# Side-chain changes in a minibinder against a Copia-like retrotransposon protein

The target was a retrotransposon Copia-like N-terminal domain-containing protein from commelinids.

Target sequence: MADQKKTVEISPSYKLSSSDNPGTPLVSYSLTGSNYSTWARAMKNALQAKNKLGFVDGTLKKPDTSAPEASHWTICNSMVIAWIFNSLDKSLQGSVAYAEDAKAMWDDLKDRFSQGNAPRVFPLKIELSLLRQEGLSVASYYTKLKTLWDELDDYSGTPACTCAAARDYVKKKETEKLYQFLMGLNAETFGTVRSQILNSDPLPTLSKAYSMVTQEERQ

Starting binder sequence: MSEEEQEKMRRFLRRQMRLYKAVAGGDPEQRERAKKTMREYLEIFKSLGADEEIFKEFEEEIER

All structures and effects described here were predicted computationally, and none was verified by measurement.

## Design 1: V23I

With V23I in the starting binder, predicted binding went down. Val23, in binder helix 1, had rested against target Ile126, whereas the isoleucine variant could not be placed reliably. Isoleucine adds only a methylene group, so room here may have been limited. The starting binder remained the current lead.

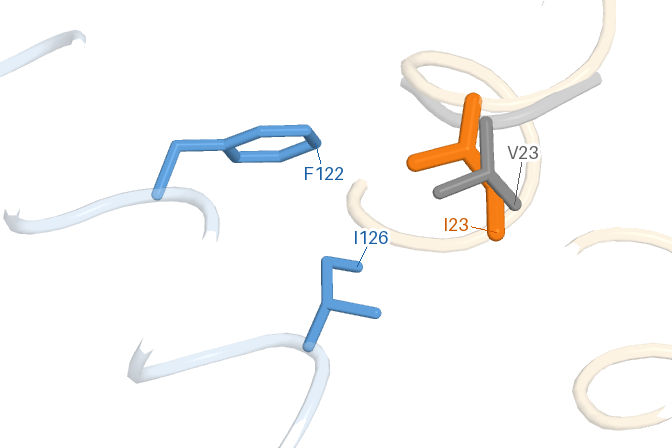
V23I, with the old side chain in gray, the new one in orange, and target Phe122 and Ile126 in blue. Dashes in these pictures mark polar contacts in a single prediction; the discussion ignores those that don't recur across predictions.

## Design 2: Q30W

The predicted effect of Q30W on binding, judged against the current lead, was a reduction. Gln30, in binder helix 2, had only grazed target Ile126 and Leu130. Tryptophan yielded no dependable complex, perhaps because its large ring did not fit beside these nonpolar residues. Glutamine stayed.

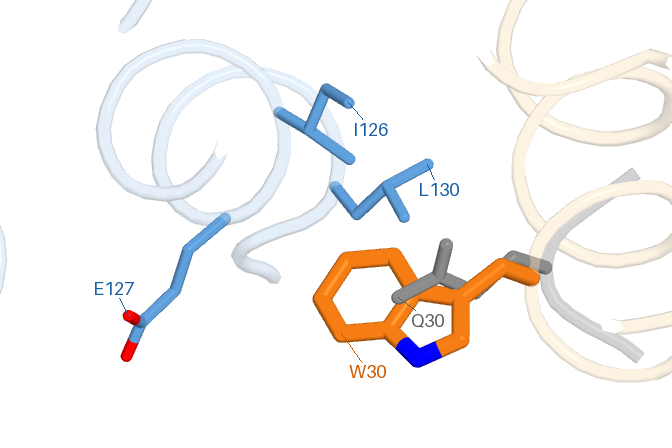
Q30W beside target Ile126, Glu127 and Leu130.

## Design 3: K8H

K8H likely left complex formation unaffected. Lys8, in binder helix 1, had lain against target Tyr179, and histidine kept that contact while also reaching target Thr175. A flexible chain and a small ring apparently served about equally well, and the change was not kept.

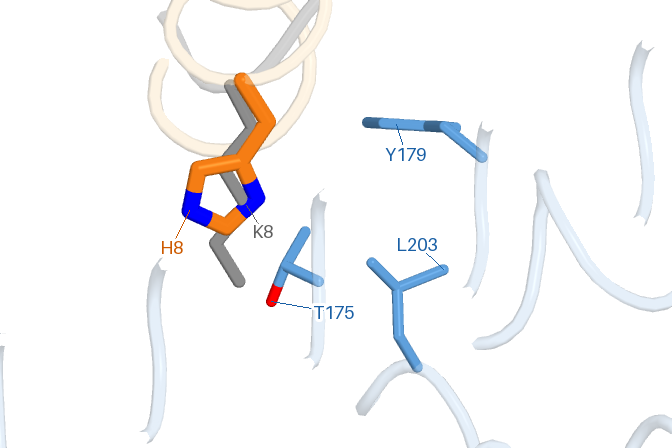
K8H with target Thr175, Tyr179 and Leu203.

## Design 4: T37S

Binding was modelled for T37S, and the result was parity with the current lead. Thr37, in binder helix 2, had brushed target Ser129, Leu130 and Arg132. Serine formed a hydrogen bond to Arg132, and binder Tyr41 gained both packing and a hydrogen bond with that arginine. These additions brought no evident benefit, possibly because such bonds replace ones made with water. Threonine was retained.

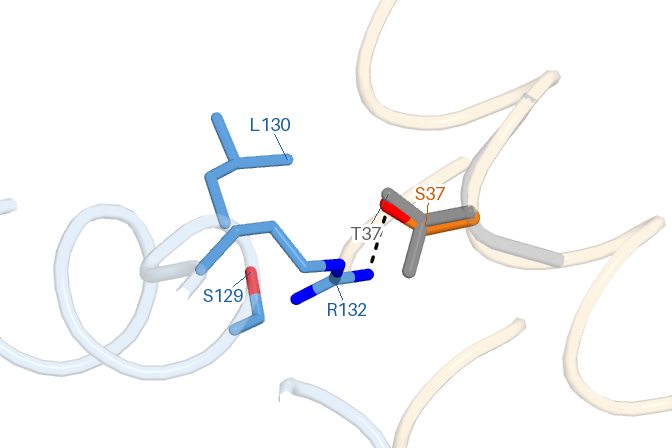
T37S near target Ser129, Leu130 and Arg132.

## Design 5: Y41V

The Y41V variant showed essentially unchanged predicted binding. Tyr41, in binder helix 2, had hydrogen-bonded to the backbone of target Ser129 and leaned on target Met183. Valine kept only the methionine contact, suggesting that the hydrogen bond was dispensable. The change was not adopted.

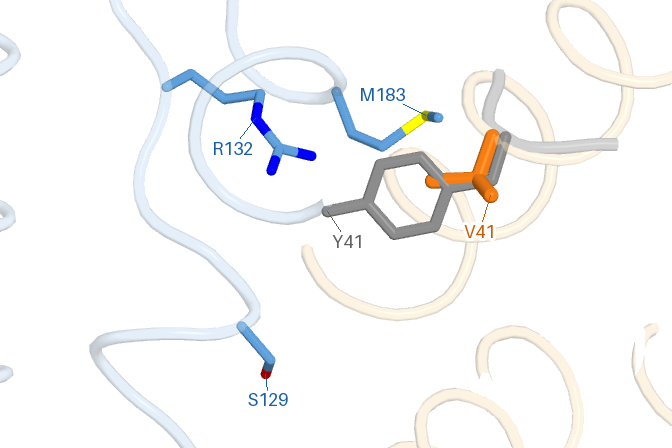
Y41V with target Ser129, Arg132 and Met183.

## Design 6: L19K

When L19K was made, predicted binding fell. Leu19, in binder helix 1, had sat against target Ile126, and with lysine no trustworthy arrangement emerged. A plausible cause was the cost of stripping water from a charged group beside a nonpolar surface. Leucine stayed.

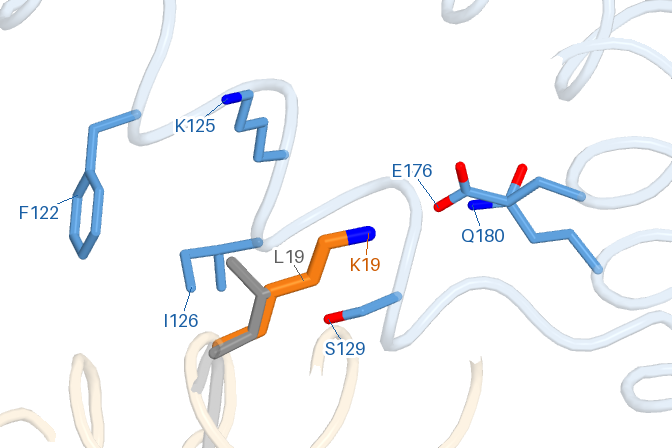
L19K among target Phe122, Lys125, Ile126, Ser129, Glu176 and Gln180.

## Design 7: Y41H

Judged against the current lead, the computed effect of Y41H on binding was an improvement. Histidine at this helix 2 position kept the contact with target Met183 and gave up tyrosine's hydrogen bond to the backbone of target Ser129. Binder Lys36 also came near the similarly charged target Arg132. These contacts did not explain the gain, particularly as valine had also touched Met183 without benefit. The Y41H design became the current lead.

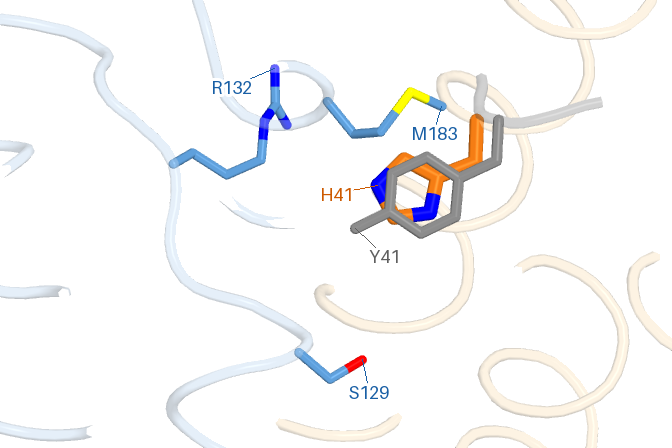
Y41H with target Ser129, Arg132 and Met183.

## Design 8: E5F

E5F was predicted to disfavor complex formation. Glu5, in binder helix 1, had been close to target Asp201, another negative charge. Phenylalanine removed the binder's charge there, but the variant had no reliable placement. The rigid aromatic ring may have been hard to accommodate, and the change was dropped.

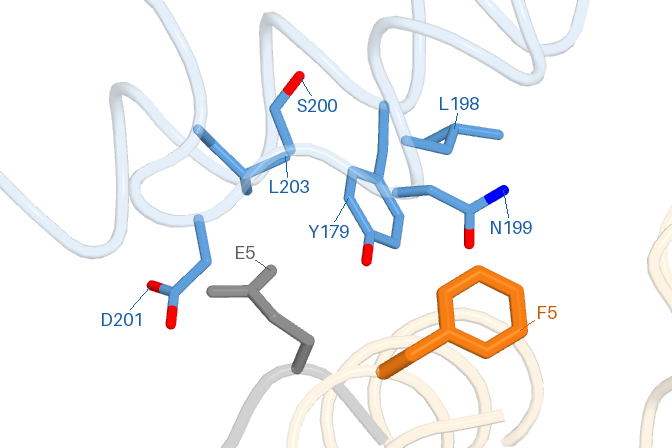
E5F near target Tyr179, Leu198, Asp201 and Leu203.

## Design 9: L48V

For L48V, modelled binding came out as a gain over the current lead. Leu48, in binder helix 2, had contacted target Ser195 and Leu198. Valine kept both and added target Asn199, although binder Met9 lost its contact with target Tyr179. The shorter side chain may have let this part of the helix settle closer to the target. L48V was carried forward alongside Y41H.

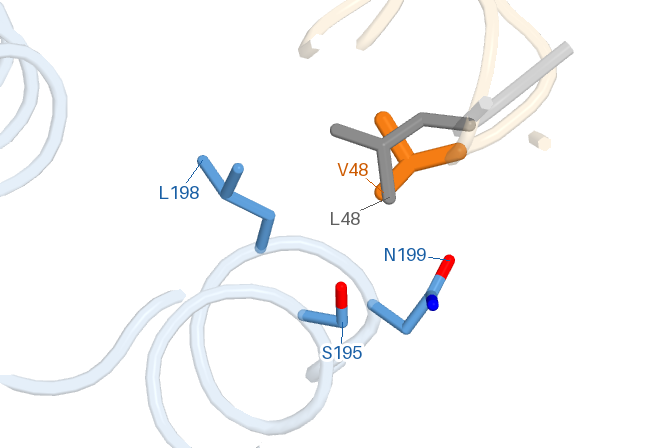
L48V with target Ser195, Leu198 and Asn199.

## Design 10: A34L

The A34L variant showed improved predicted binding. Ala34, in binder helix 2, had scarcely reached target Leu130, whereas leucine packed against it. The longer side chain probably shielded nonpolar surface that alanine's methyl group had left exposed to water. A34L joined Y41H/L48V in the current lead.

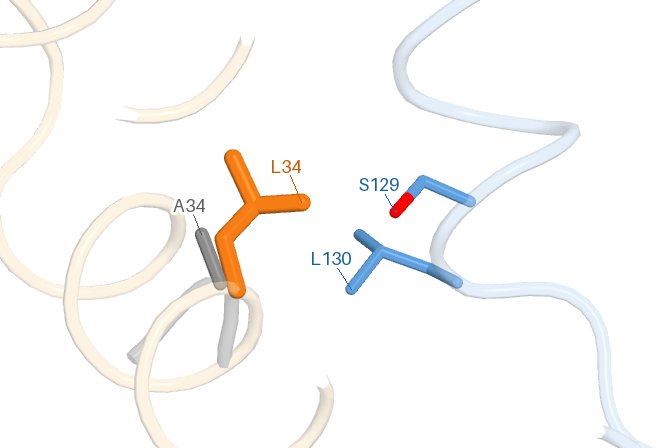
A34L near target Ser129 and Leu130, with the previous binder superimposed on the new pose.

## Design 11: R11Y

With R11Y, predicted binding stayed put. Arg11, in binder helix 1, had lain against target Lys172 despite their shared positive charge. Tyrosine preserved the contact without the charge, so any repulsion seemed to have cost little. Arginine was kept.

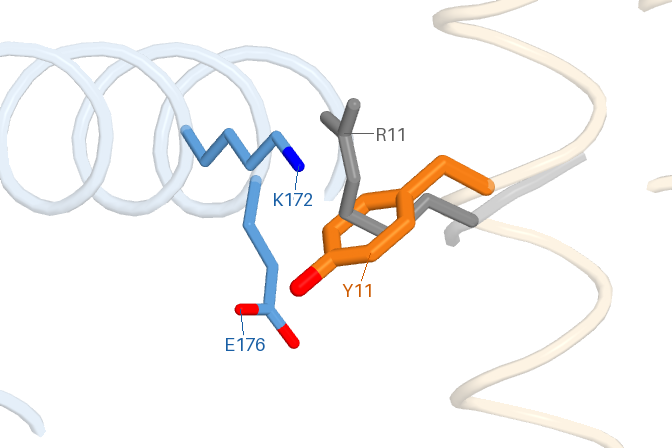
R11Y beside target Lys172 and Glu176.

## Design 12: R15M

The effect of R15M on computed binding was a reduction relative to the current lead. Arg15, in binder helix 1, had rested on target Glu176, its salt-bridge partner in the starting complex. With methionine the binder took a different pose, in which this residue met target Ser78 and Ile81. The positive side chain may have helped orient the binder over the acidic residue. The change was discarded.

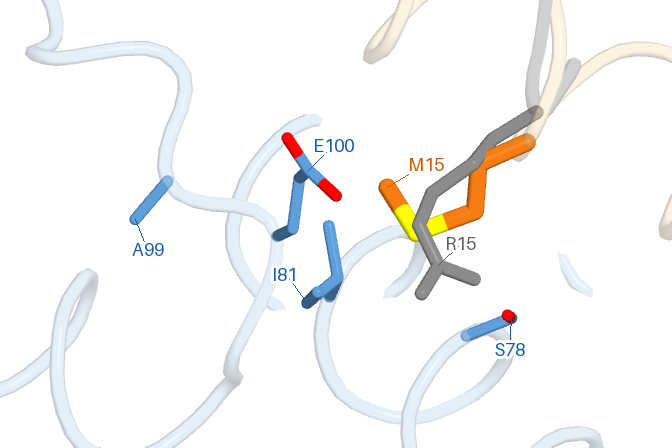
R15M with target Ser78, Ile81, Ala99 and Glu100, the previous binder overlaid on the new pose.

## Design 13: E5L

E5L was predicted to favor complex formation. In place of a helix 1 glutamate near target Asp201, the binder now had a leucine against target Leu203, and binder Ser2 gained a hydrogen bond to Asp201. Charge removal alone seemed an incomplete explanation, since phenylalanine had fared worse on an earlier lead. Leucine's smaller, more adaptable shape probably mattered too. E5L was added to the current lead.

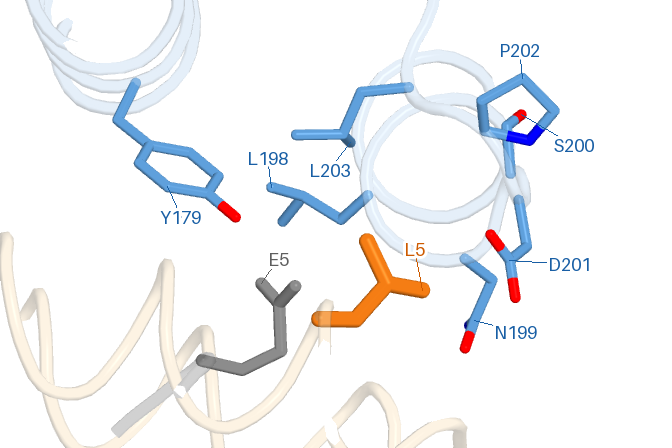
E5L near target Tyr179, Asp201, Pro202 and Leu203.

## Design 14: L19T

Modelled binding for L19T was on a par with the current lead. Leu19, in binder helix 1, had contacted target Phe122, Lys125 and Ile126, and threonine lost only Phe122. Set beside L19K, this suggested that the site tolerated a small neutral residue more readily than a long positive one, which target Lys125 might also repel. Leucine was retained.

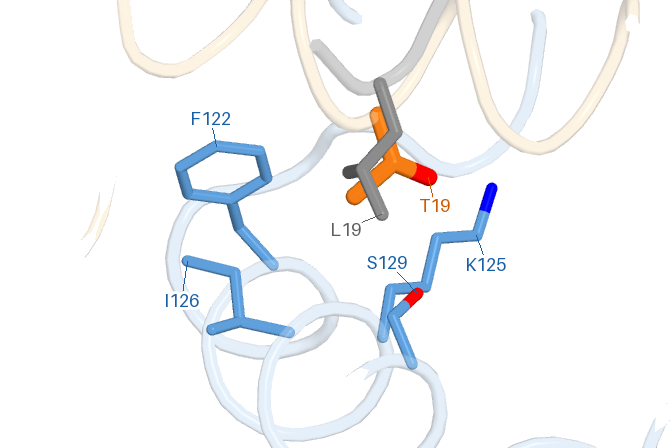
L19T with target Phe122, Lys125, Ile126 and Ser129.

## Design 15: A22G

The A22G variant showed about the same predicted binding. The methyl group of Ala22, in binder helix 1, had sat against target Phe122, which glycine hardly reached. That small contact appeared to contribute little. The current lead kept alanine.

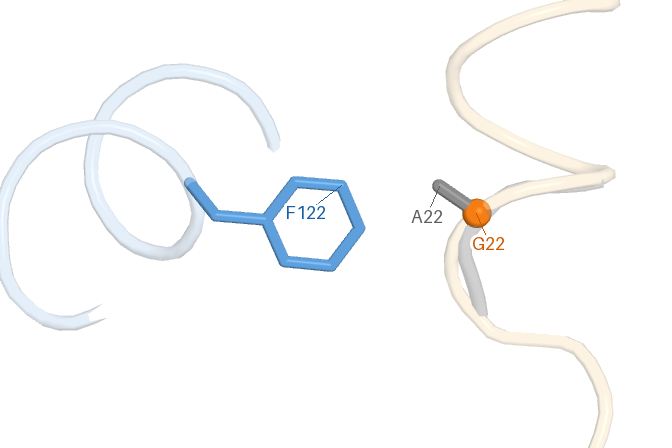
A22G beside target Phe122, with the previous binder superimposed on the new pose.

## Design 16: Q16E

When Q16E was introduced, predicted binding held steady. Gln16, in binder helix 1, had formed a hydrogen bond with target Ser129, while glutamate made only glancing contact. As at binder position 41, a bond to this serine seemed expendable. The change was not carried forward.

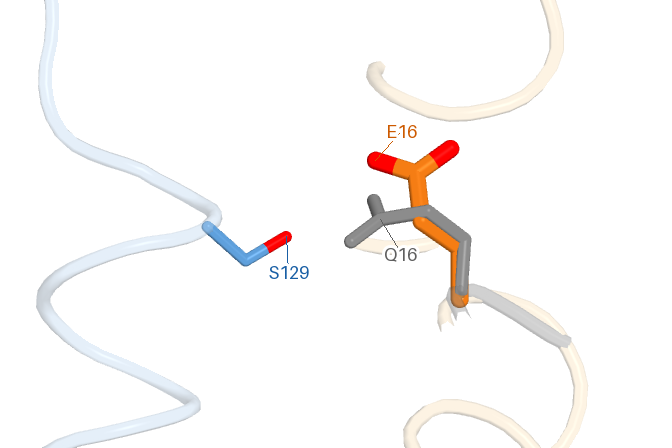
Q16E beside target Ser129, with the previous binder overlaid on the new pose.

## Design 17: R33Y

Against the current lead, the predicted effect of R33Y on binding was a reduction. Both arginine and tyrosine at this position in binder helix 2 lay against target Leu130, so the contacts did not account for the loss. Arginine stayed.

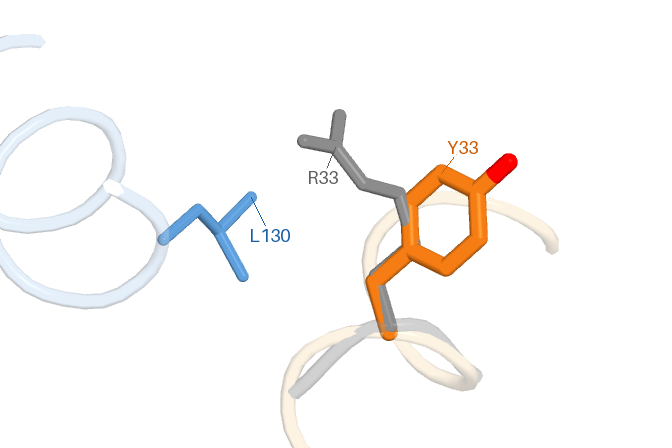
R33Y beside target Leu130.

## The final design

The best design was E5L/A34L/Y41H/L48V. It was predicted to be far better than the starting binder, and its interface was modelled with confidence.

Final binder sequence: MSEELQEKMRRFLRRQMRLYKAVAGGDPEQRERLKKTMREHLEIFKSVGADEEIFKEFEEEIER

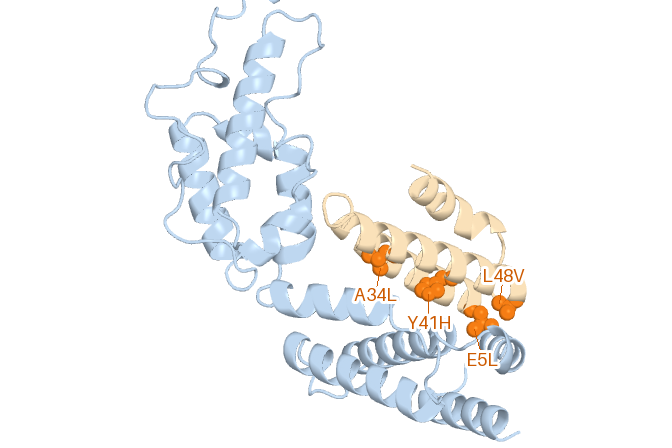
The final complex, with the target in pale blue, the binder in pale orange and the side chains that differ from the start as orange spheres.

## What the predictions favored for this target

The predictions favored two binder helices covering a largely nonpolar surface. Binder Phe12 and Phe45 lay against target Tyr179 and Met183, and binder Ile44 against target Met183 and Arg194. Binder Thr37 and Glu40 made a hydrogen bond and a salt bridge, respectively, to target Arg132. Of these binder positions only 37 was varied, so the roles of the others rested on the modelled structure alone.

Predicted gains came mostly from medium-sized aliphatic side chains on the binder: Leu5 against target Leu203, Leu34 against target Leu130, and Val48 against target Ser195 and Leu198. At binder position 41, beside target Met183, histidine was preferred to tyrosine, while valine offered no advantage.

The predictions also favored keeping binder Arg15 paired with target Glu176, binder Arg33 on target Leu130, and binder Val23 and an uncharged residue 19 by target Phe122 and Ile126. Binder positions 8, 11, 16, 22 and 37 tolerated the changes tried, and a hydrogen bond gained or lost was a poor guide to the outcome. The binder changes to avoid were bulky aromatics at positions 5, 30 and 33, isoleucine at 23, lysine at 19 and methionine at 15.